Substitutions in a minibinder against a multidrug resistance operon repressor

The target is a multidrug resistance operon repressor from Methanobacteriaceae, or possibly one domain of it. The site comprises its N-terminal loop, the helix that follows, and a separate, largely charged patch further along the chain.

Target sequence: MEYVFDESDLFYQFMKISHKLRKMIQNKLKCFDISFEQWHMLYFIYQNEGCNQKMLSKASKRDTGAITRSLNTLENKNLIERKSSFQDKREFLIYLTDKSLNLFKETSKLMLQNSQEIKNIFTKNELEMLFYLLDKLDSNL

Starting binder, a three-helix minibinder of 78 residues: GIDDWTDDENDEYSDRLIRRAEEVLASGSRDRRELATTANDLYFLMARMFGNPAGYSMERFDAAQRLHKRLLAALRAL

The predicted pose of the binder on its target:
């Protein structure tokens, strides 16, 4: 008989819940006309201003073509700018614009609100038990 | 290996598995091995998206999850 992975599989449940949480964030980001993937790219740039495409490709585990398309989209939205490197004219260094810095300020508030909305699904006792069980699982893996 | 695929290669793979699952369900298959294998292919596709965000798509994950649920229902109806 063929084994079938179904709802009793804990890994499936974690995938399902993680996907739903990601959808909550994506829905909130729609009003900023930015995807979660684009938000993540801006976050990498924010942590590493003046980085080049090679660093972004390595950090994101994405090919150069995909990174180029993402950067073009962000530049067209005025969320990044590219500046030629004085040391290598073929290299472009990537910086956030004031628009994207303001976007981060607004979305940080949304991320905090989202976190509270999720916690409000539970009573205080339920939330404490949930974190206890998650910590127990984490400690034994 | 698969872990080194481009975004386009990941998208093509995902779309092939999703189309295959749609075809199996549309055929009305009552072949347990076919249904189980197809269901597991979608499970592993979801696991791949979960563990490796390259090529990840909310829409593709949603499709895989819905089709997986339908394949489980078909299996349980046998």
């Amino acid at each position: 008989m063929e084994y079938v992975f179904d709802e009793s599989d804990l890994f499936y449940q974690f995938m399902k819940i993680s996907h739903k949480l990601r959808k909550m964030i994506q829905n909130k980001l729609k009003c900023f006309d930015i995807s979660f993937e684009q938000w993540h790219m801006l976050y990498f740039i924010y942590q590493n201003e003046g980085c080049n495409q090679k660093m972004l490709s390595k950090a994101s585990k994405r090919d150069t073509g995909a990174i180029t398309r993402s950067l073009n989209t962000l530049e067209n939205k005025n969320l990044i700018e590219r500046k030629s490197s004085f040391q290598d004219k073929r290299e472009f260094l990537i910086y956030l614009t004031d628009k994207s810095l303001n976007l981060f300020k607004e979305t940080s508030k949304l991320m905090l609100q989202n976190s509270q909305e999720i916690k409000n699904i539970f009573t205080k006792n339920e939330l404490e038990m949930l974190f206890y069980l998650l910590d127990k699982l984490d400690s034994n893996l | 290996g698969i872990d080194d695929w481009t975004d386009d290669e990941n998208d093509e793979y995902s779309d092939r598995l999703i189309r295959r699952a749609e075809e199996v369900l549309a055929s009305g298959s009552r072949d347990r091995r076919e249904l189980a294998t197809t269901a597991n292919d979608l499970y592993f596709l979801m696991a791949r998206m979960f563990g490796n965000p390259a090529g990840y798509s909310m829409e593709r994950f949603d499709a895989a999850q819905r089709l997986h649920k339908r394949l489980l229902a078909a299996l349980r109806a046998l």

All structures and binding effects described here come from computation, and none is measured. Each variant is built on and compared with the baseline, the best design up to that point. Substitutions always refer to the binder, and because they come in pairs, their individual effects remain inferences.

With p.Phe44Ile/p.Met46Arg, both in helix 2, the binder is predicted to bind less tightly. Ile44 loses the phenyl ring's contact with target Phe5, and Arg46 keeps target Met15 but loses Tyr12. The binder's Tyr56 also gives up its hydrogen bond to target His19. A charged side chain may be a poor substitute for methionine on this largely nonpolar surface.

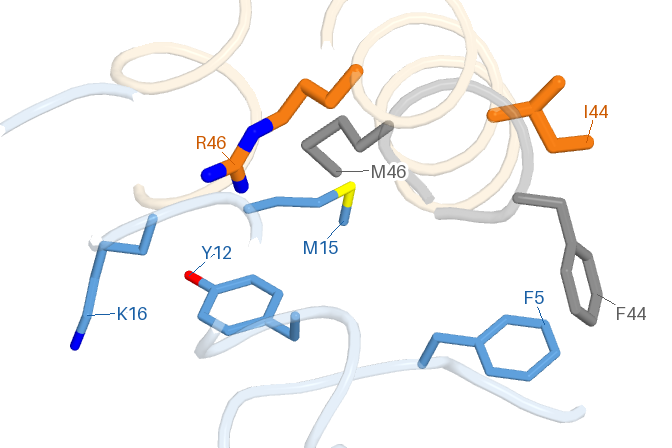
Close-up of p.Phe44Ile/p.Met46Arg near target Phe5, Tyr12, Met15 and Lys16, with old side chains in gray, new ones in orange and target residues in blue. In every panel, a dashed line is a polar contact in that particular model; the text follows the consensus of the predictions, so the two can differ.

After p.Thr6Asp/p.Phe44Leu, the predicted affinity is about the same, and the starting design remains the baseline. In the binder's opening loop, Thr6 rests against target Asp63, whereas Asp6 only grazes Asp63 and Arg69. Leu44 has no lasting contact with target Phe5. Neither original contact seems essential.

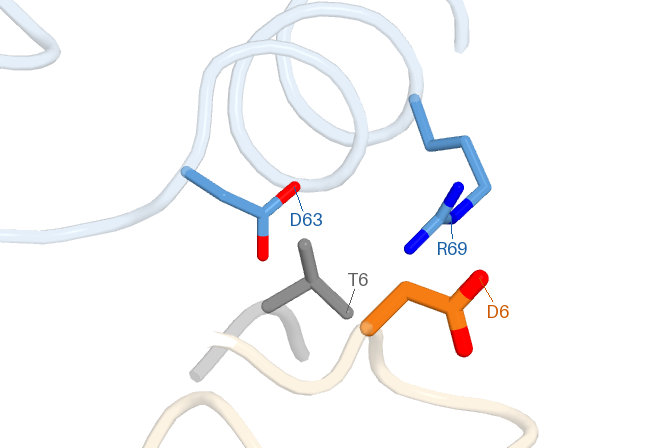
Position 6 in p.Thr6Asp, with target Asp63 and Arg69.

With p.Asp8Pro/p.Tyr43Asn in place, the binder plausibly binds worse, according to the prediction. Proline in helix 1 removes the salt bridge from Asp8 to target Arg69. In helix 2, Tyr43 spans target Phe5, Asp9, Tyr12 and Met15 and hydrogen-bonds to Asp9, while the shorter asparagine reaches only Phe5. Either loss could account for the decline.

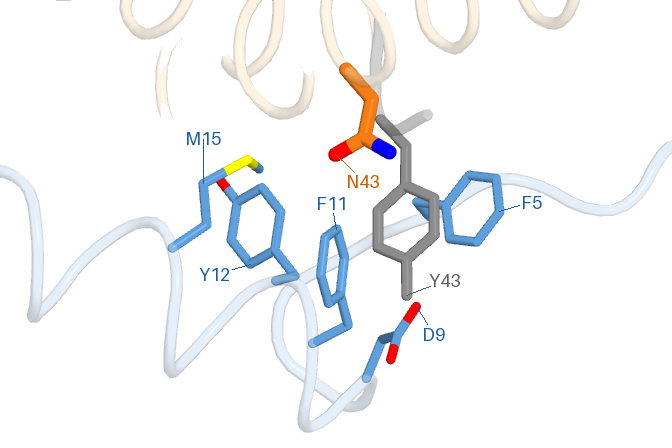
The p.Tyr43Asn substitution beside target Phe5, Asp9, Phe11, Tyr12 and Met15.

In the p.Arg32Lys/p.Phe44Val variant, modelled recognition of the target is essentially intact, and the baseline stands. Arg32 in helix 2 only brushes target Glu2, so lysine has little to lose. Valine, like leucine, lets go of target Phe5 at no evident cost, which points to Arg46 as the likelier liability in the first variant.

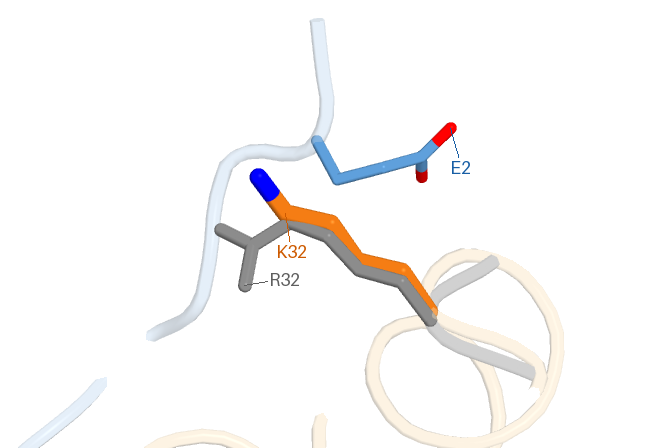
Close-up of p.Arg32Lys and target Glu2.

With p.Asp62Ile/p.His68Gln, both in helix 3, the binder is expected to bind far less tightly. In the baseline, Asp62 hydrogen-bonds to target His19 and pairs with Lys23, while His68 hydrogen-bonds to the target's Phe5 backbone and lies against Tyr12. Isoleucine cannot make polar side-chain bonds, and glutamine lacks a ring. The variant's placement is too uncertain for its contacts to be described.

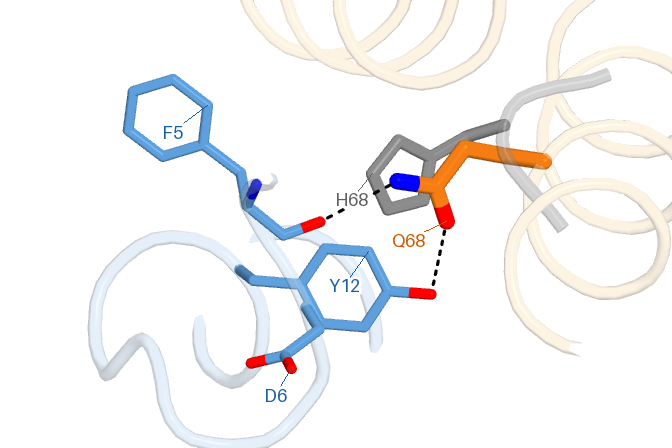
The p.His68Gln substitution with target Phe5, Asp6 and Tyr12.

After p.Arg33Lys/p.Asn40His, both in helix 2, the computed affinity is lower. The salt bridge from Arg33 to target Glu2 dwindles to a glancing contact. Asn40 hydrogen-bonds to the target backbone at Tyr3 and Phe5, whereas histidine touches Met1 instead. A compact amide, able both to donate and to accept hydrogen bonds, seems well suited to this exposed backbone.

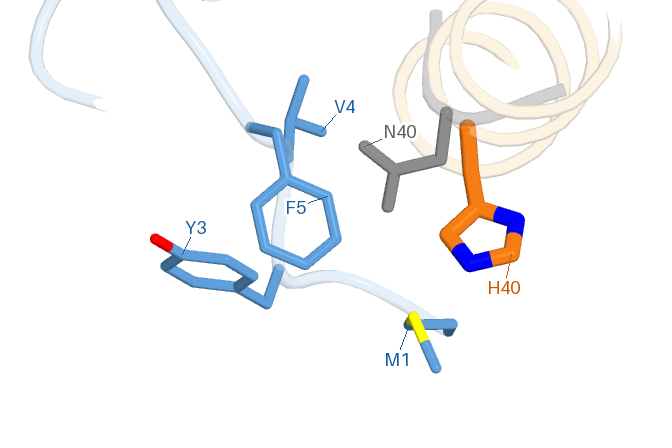
Close-up of p.Asn40His near target Met1, Tyr3, Val4 and Phe5.

Introducing p.Tyr56Arg/p.Gln65Lys gives a binder predicted to bind worse. Tyr56, in the loop between helices 2 and 3, lies against target His19 and Arg22 and hydrogen-bonds to His19; arginine holds neither. In helix 3, the lightly engaged Gln65 becomes a lysine that touches target Lys16 and approaches Lys20. Added positive charge probably suits this basic face poorly.

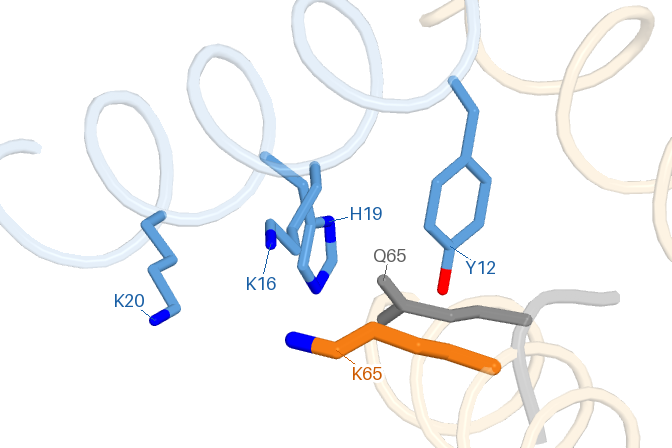
Position 65 in p.Gln65Lys, with target Tyr12, Lys16, His19 and Lys20.

In the p.Arg33Lys/p.Phe61Leu variant, predicted recognition is poorer. Lys33 again fails to keep the salt bridge to target Glu2. Phe61 in helix 3 covers target Met15 and His19, but leucine retains only His19, and the binder's Tyr56 shifts its hydrogen bond from target His19 to Arg22. Leucine may be too small here, although Lys33 could also explain the loss.

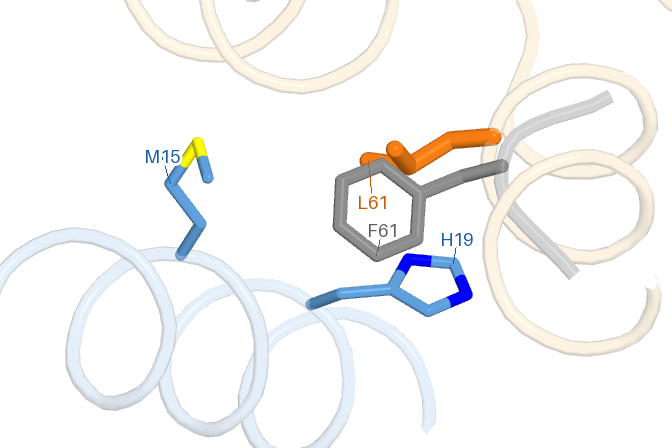
The p.Phe61Leu substitution beside target Met15 and His19.

With p.Phe61Trp/p.His68Trp, the binder is predicted to bind more tightly, and this variant becomes the baseline. Trp61 keeps target Met15 and His19 and extends to Lys16. Where His68 meets the target's Phe5 backbone and Tyr12, Trp68 spreads across Asp6, Glu7 and Tyr12. Between them, the binder's Gln65 gains a hydrogen bond to target Tyr12. The broad indole rings plausibly let helix 3 bury more surface.

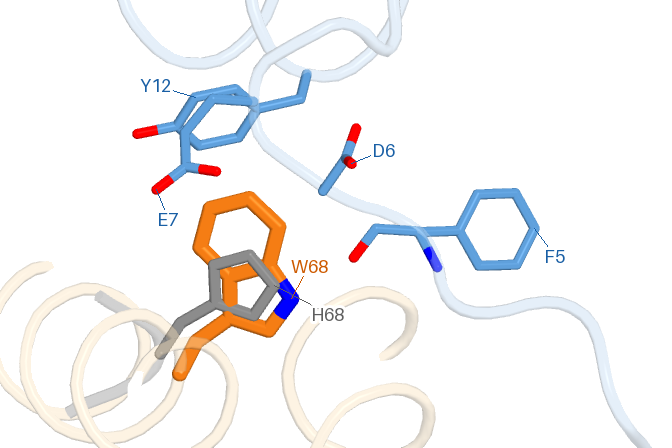
Close-up of p.His68Trp with target Phe5, Asp6, Glu7 and Tyr12.

After p.Phe50Trp/p.Gln65Ala, the modelled affinity is lower. In helix 2, Trp50 preserves the phenylalanine's contacts with target Phe11, Met15 and Ser18 and adds a hydrogen bond to Ser18. Alanine, however, removes the newly formed bond to target Tyr12. That loss is the more visible explanation, though a cost from the larger ring cannot be excluded.

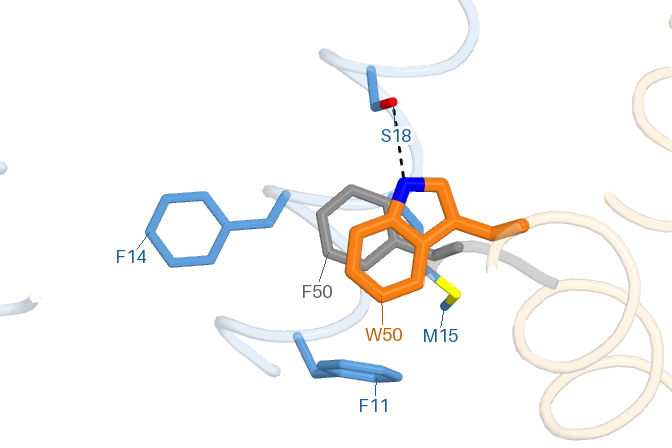
The p.Phe50Trp substitution among target Phe11, Phe14, Met15 and Ser18.

With p.Tyr43Val/p.Tyr56Thr in place, the binder is expected to bind worse. Val43 touches only target Phe5, giving up Asp9, Tyr12 and Met15, and Thr56 no longer holds target His19 or Arg22. These short, branched side chains apparently cannot replace a ring that covers surface while carrying a hydroxyl to a distant partner.

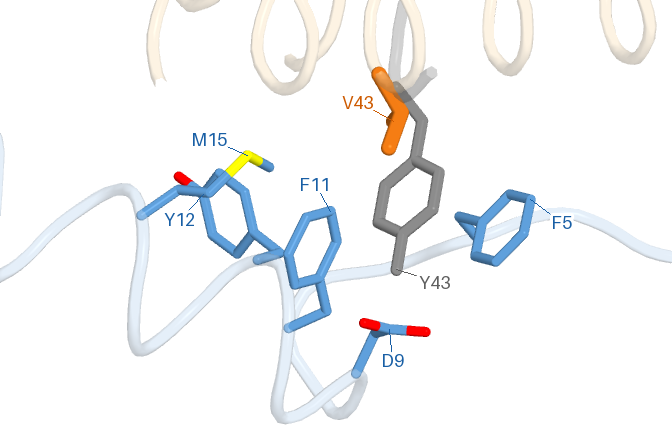
Close-up of p.Tyr43Val near target Phe5, Asp9, Phe11, Tyr12 and Met15.

In the p.Phe44Ile/p.Ala47Pro variant, computed recognition is poorer. Ile44 stays against target Phe5 this time, and Pro47 adds target Met15 to the alanine's contact with Phe11, but the binder's Phe50 loses Phe11. Proline lacks a backbone amide hydrogen and may distort helix 2, outweighing the contact it gains.

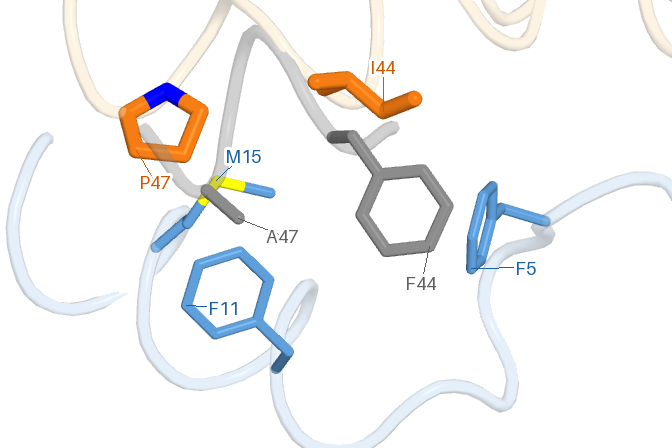
The substitutions p.Phe44Ile/p.Ala47Pro with target Phe5, Phe11 and Met15.

With p.Asp7Glu/p.Glu23Arg, both in helix 1, the binder is predicted to bind more tightly, and both substitutions enter the baseline. Like the aspartate, Glu7 forms a salt bridge with target Arg62, touches Ala66 and makes a backbone hydrogen bond with Asp63, whose negative charge remains close. Position 23 has no lasting target contact before or after. Binder Ala47 gains target Met15, but the contacts do little to explain the improvement.

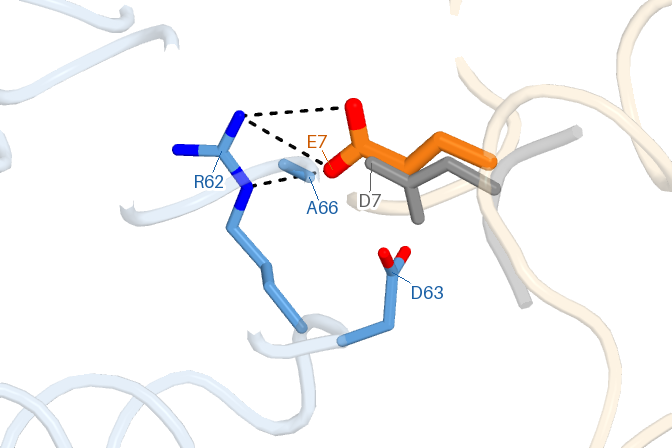
Position 7 in p.Asp7Glu, with target Arg62, Asp63 and Ala66.

After p.Asp8Arg/p.Tyr43Glu, the predicted affinity is far lower. Arg8 cannot pair with target Arg69. Glu43 keeps only target Phe5 and places a negative charge near Asp9, the tyrosine's former hydrogen-bond partner. The binder's Asn40 and Phe44 also lose interactions with target Phe5. Mismatched charges on top of the missing ring probably explain the size of the drop.

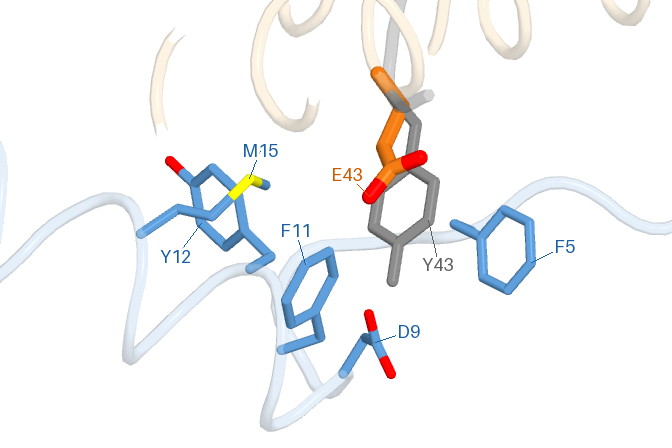
Close-up of p.Tyr43Glu beside target Phe5, Asp9, Phe11, Tyr12 and Met15.

Introducing p.Ile18Arg/p.Phe44Tyr gives a binder expected to bind better, and it becomes the baseline. Position 18 in helix 1 stays clear of the target with either residue. Tyr44 lies against target Phe5 as phenylalanine does, with no new hydrogen bond. Binder Ala47 loses target Met15, and Trp68 loses a bond to the Phe5 backbone present in the preceding baseline. The contacts leave this gain unexplained.

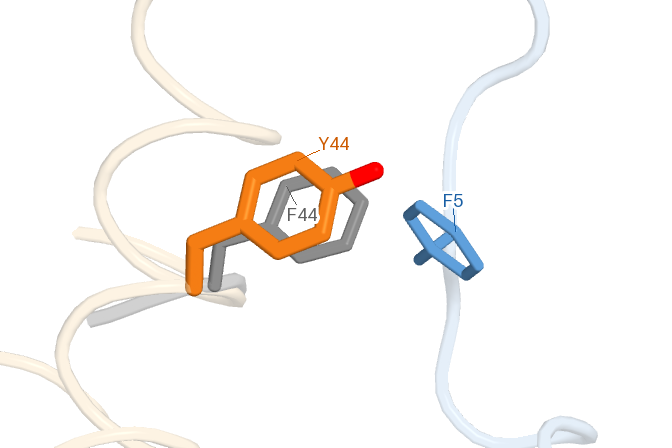
The p.Phe44Tyr substitution next to target Phe5.

In the p.Ala47Phe/p.Pro53Trp variant, modelled recognition is poorer. Phe47 settles against target Phe11 and Met15, which alanine only skims in this baseline. In the loop after helix 2, Trp53 keeps the proline's contact with target Arg22, adds a backbone hydrogen bond to it and reaches Phe36. Binder Asn40 loses some contact with target Phe5. The added contacts do not explain the decline; crowding or a looser loop might.

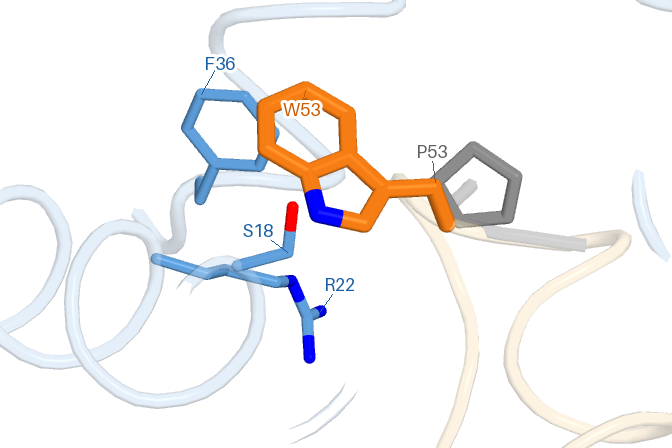
Close-up of p.Pro53Trp with target Ser18, Arg22 and Phe36.

With p.Asp8Ser/p.Tyr44Met, the binder is predicted to bind less tightly. Met44 maintains the contact with target Phe5, but neutral Ser8 forfeits the salt bridge to target Arg69. The binder's Tyr56 also loses its hydrogen bond to target His19 and its contact with Arg22. The missing acid is a plausible cause, consistent with the proline and arginine variants at position 8.

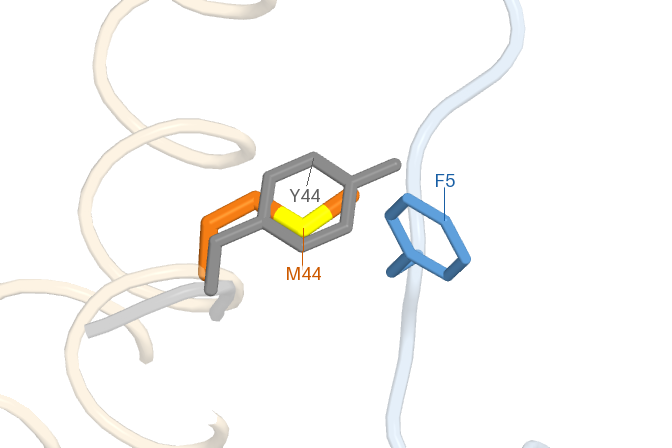
The p.Tyr44Met substitution beside target Phe5.

The best design overall carries p.Asp7Glu/p.Ile18Arg/p.Glu23Arg/p.Phe44Tyr/p.Phe61Trp/p.His68Trp. It is predicted to bind far better than the starting design, with a confidently modelled interface.

Final binder: GIDDWTEDENDEYSDRLRRRAERVLASGSRDRRELATTANDLYYLMARMFGNPAGYSMERWDAAQRLWKRLLAALRAL

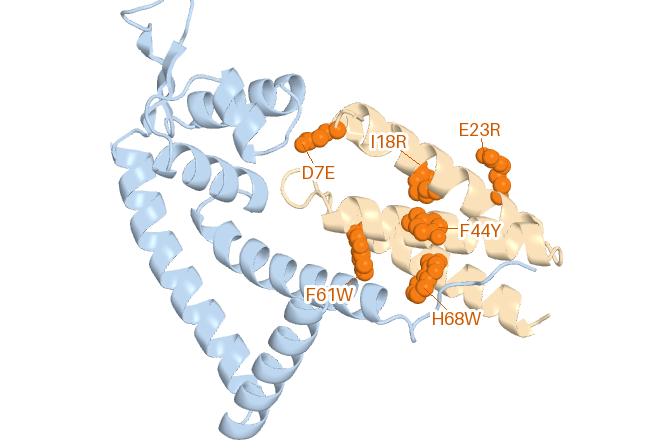
The whole final complex, with the target in pale blue, the binder in pale orange and side chains that differ from the start as orange spheres.

Against this target, the predictions favor an aromatic and nonpolar center with matched polar groups around it. Binder Tyr43, Met46 and Phe50 cover the target surface around Phe11, Tyr12 and Met15, and tryptophans at 61 and 68, favored as a pair, extend that cover. Binder Tyr56 and Asp62 engage target His19, with Asp62 also pairing with Lys23. Amides suit position 40, against the target's N-terminal backbone, and position 65, against its Tyr12. Acids at 7 and 8 meet target Arg62 and Arg69, while binder Arg76 meets target Asp6 and Glu7. Position 44 tolerates smaller nonpolar residues, although the best design has tyrosine there, along with arginines at 18 and 23 whose role is unclear.

The predictions disfavor variants that replace Tyr43 or Tyr56 with nonaromatic residues, remove the acid at 8 or 62, exchange Arg33 for lysine, or put proline within helix 2. They also argue against like charges near target Asp9 or the basic face around Lys16 and Lys20, and against adding bulk at binder positions 47 and 53 together, even though it creates new contacts.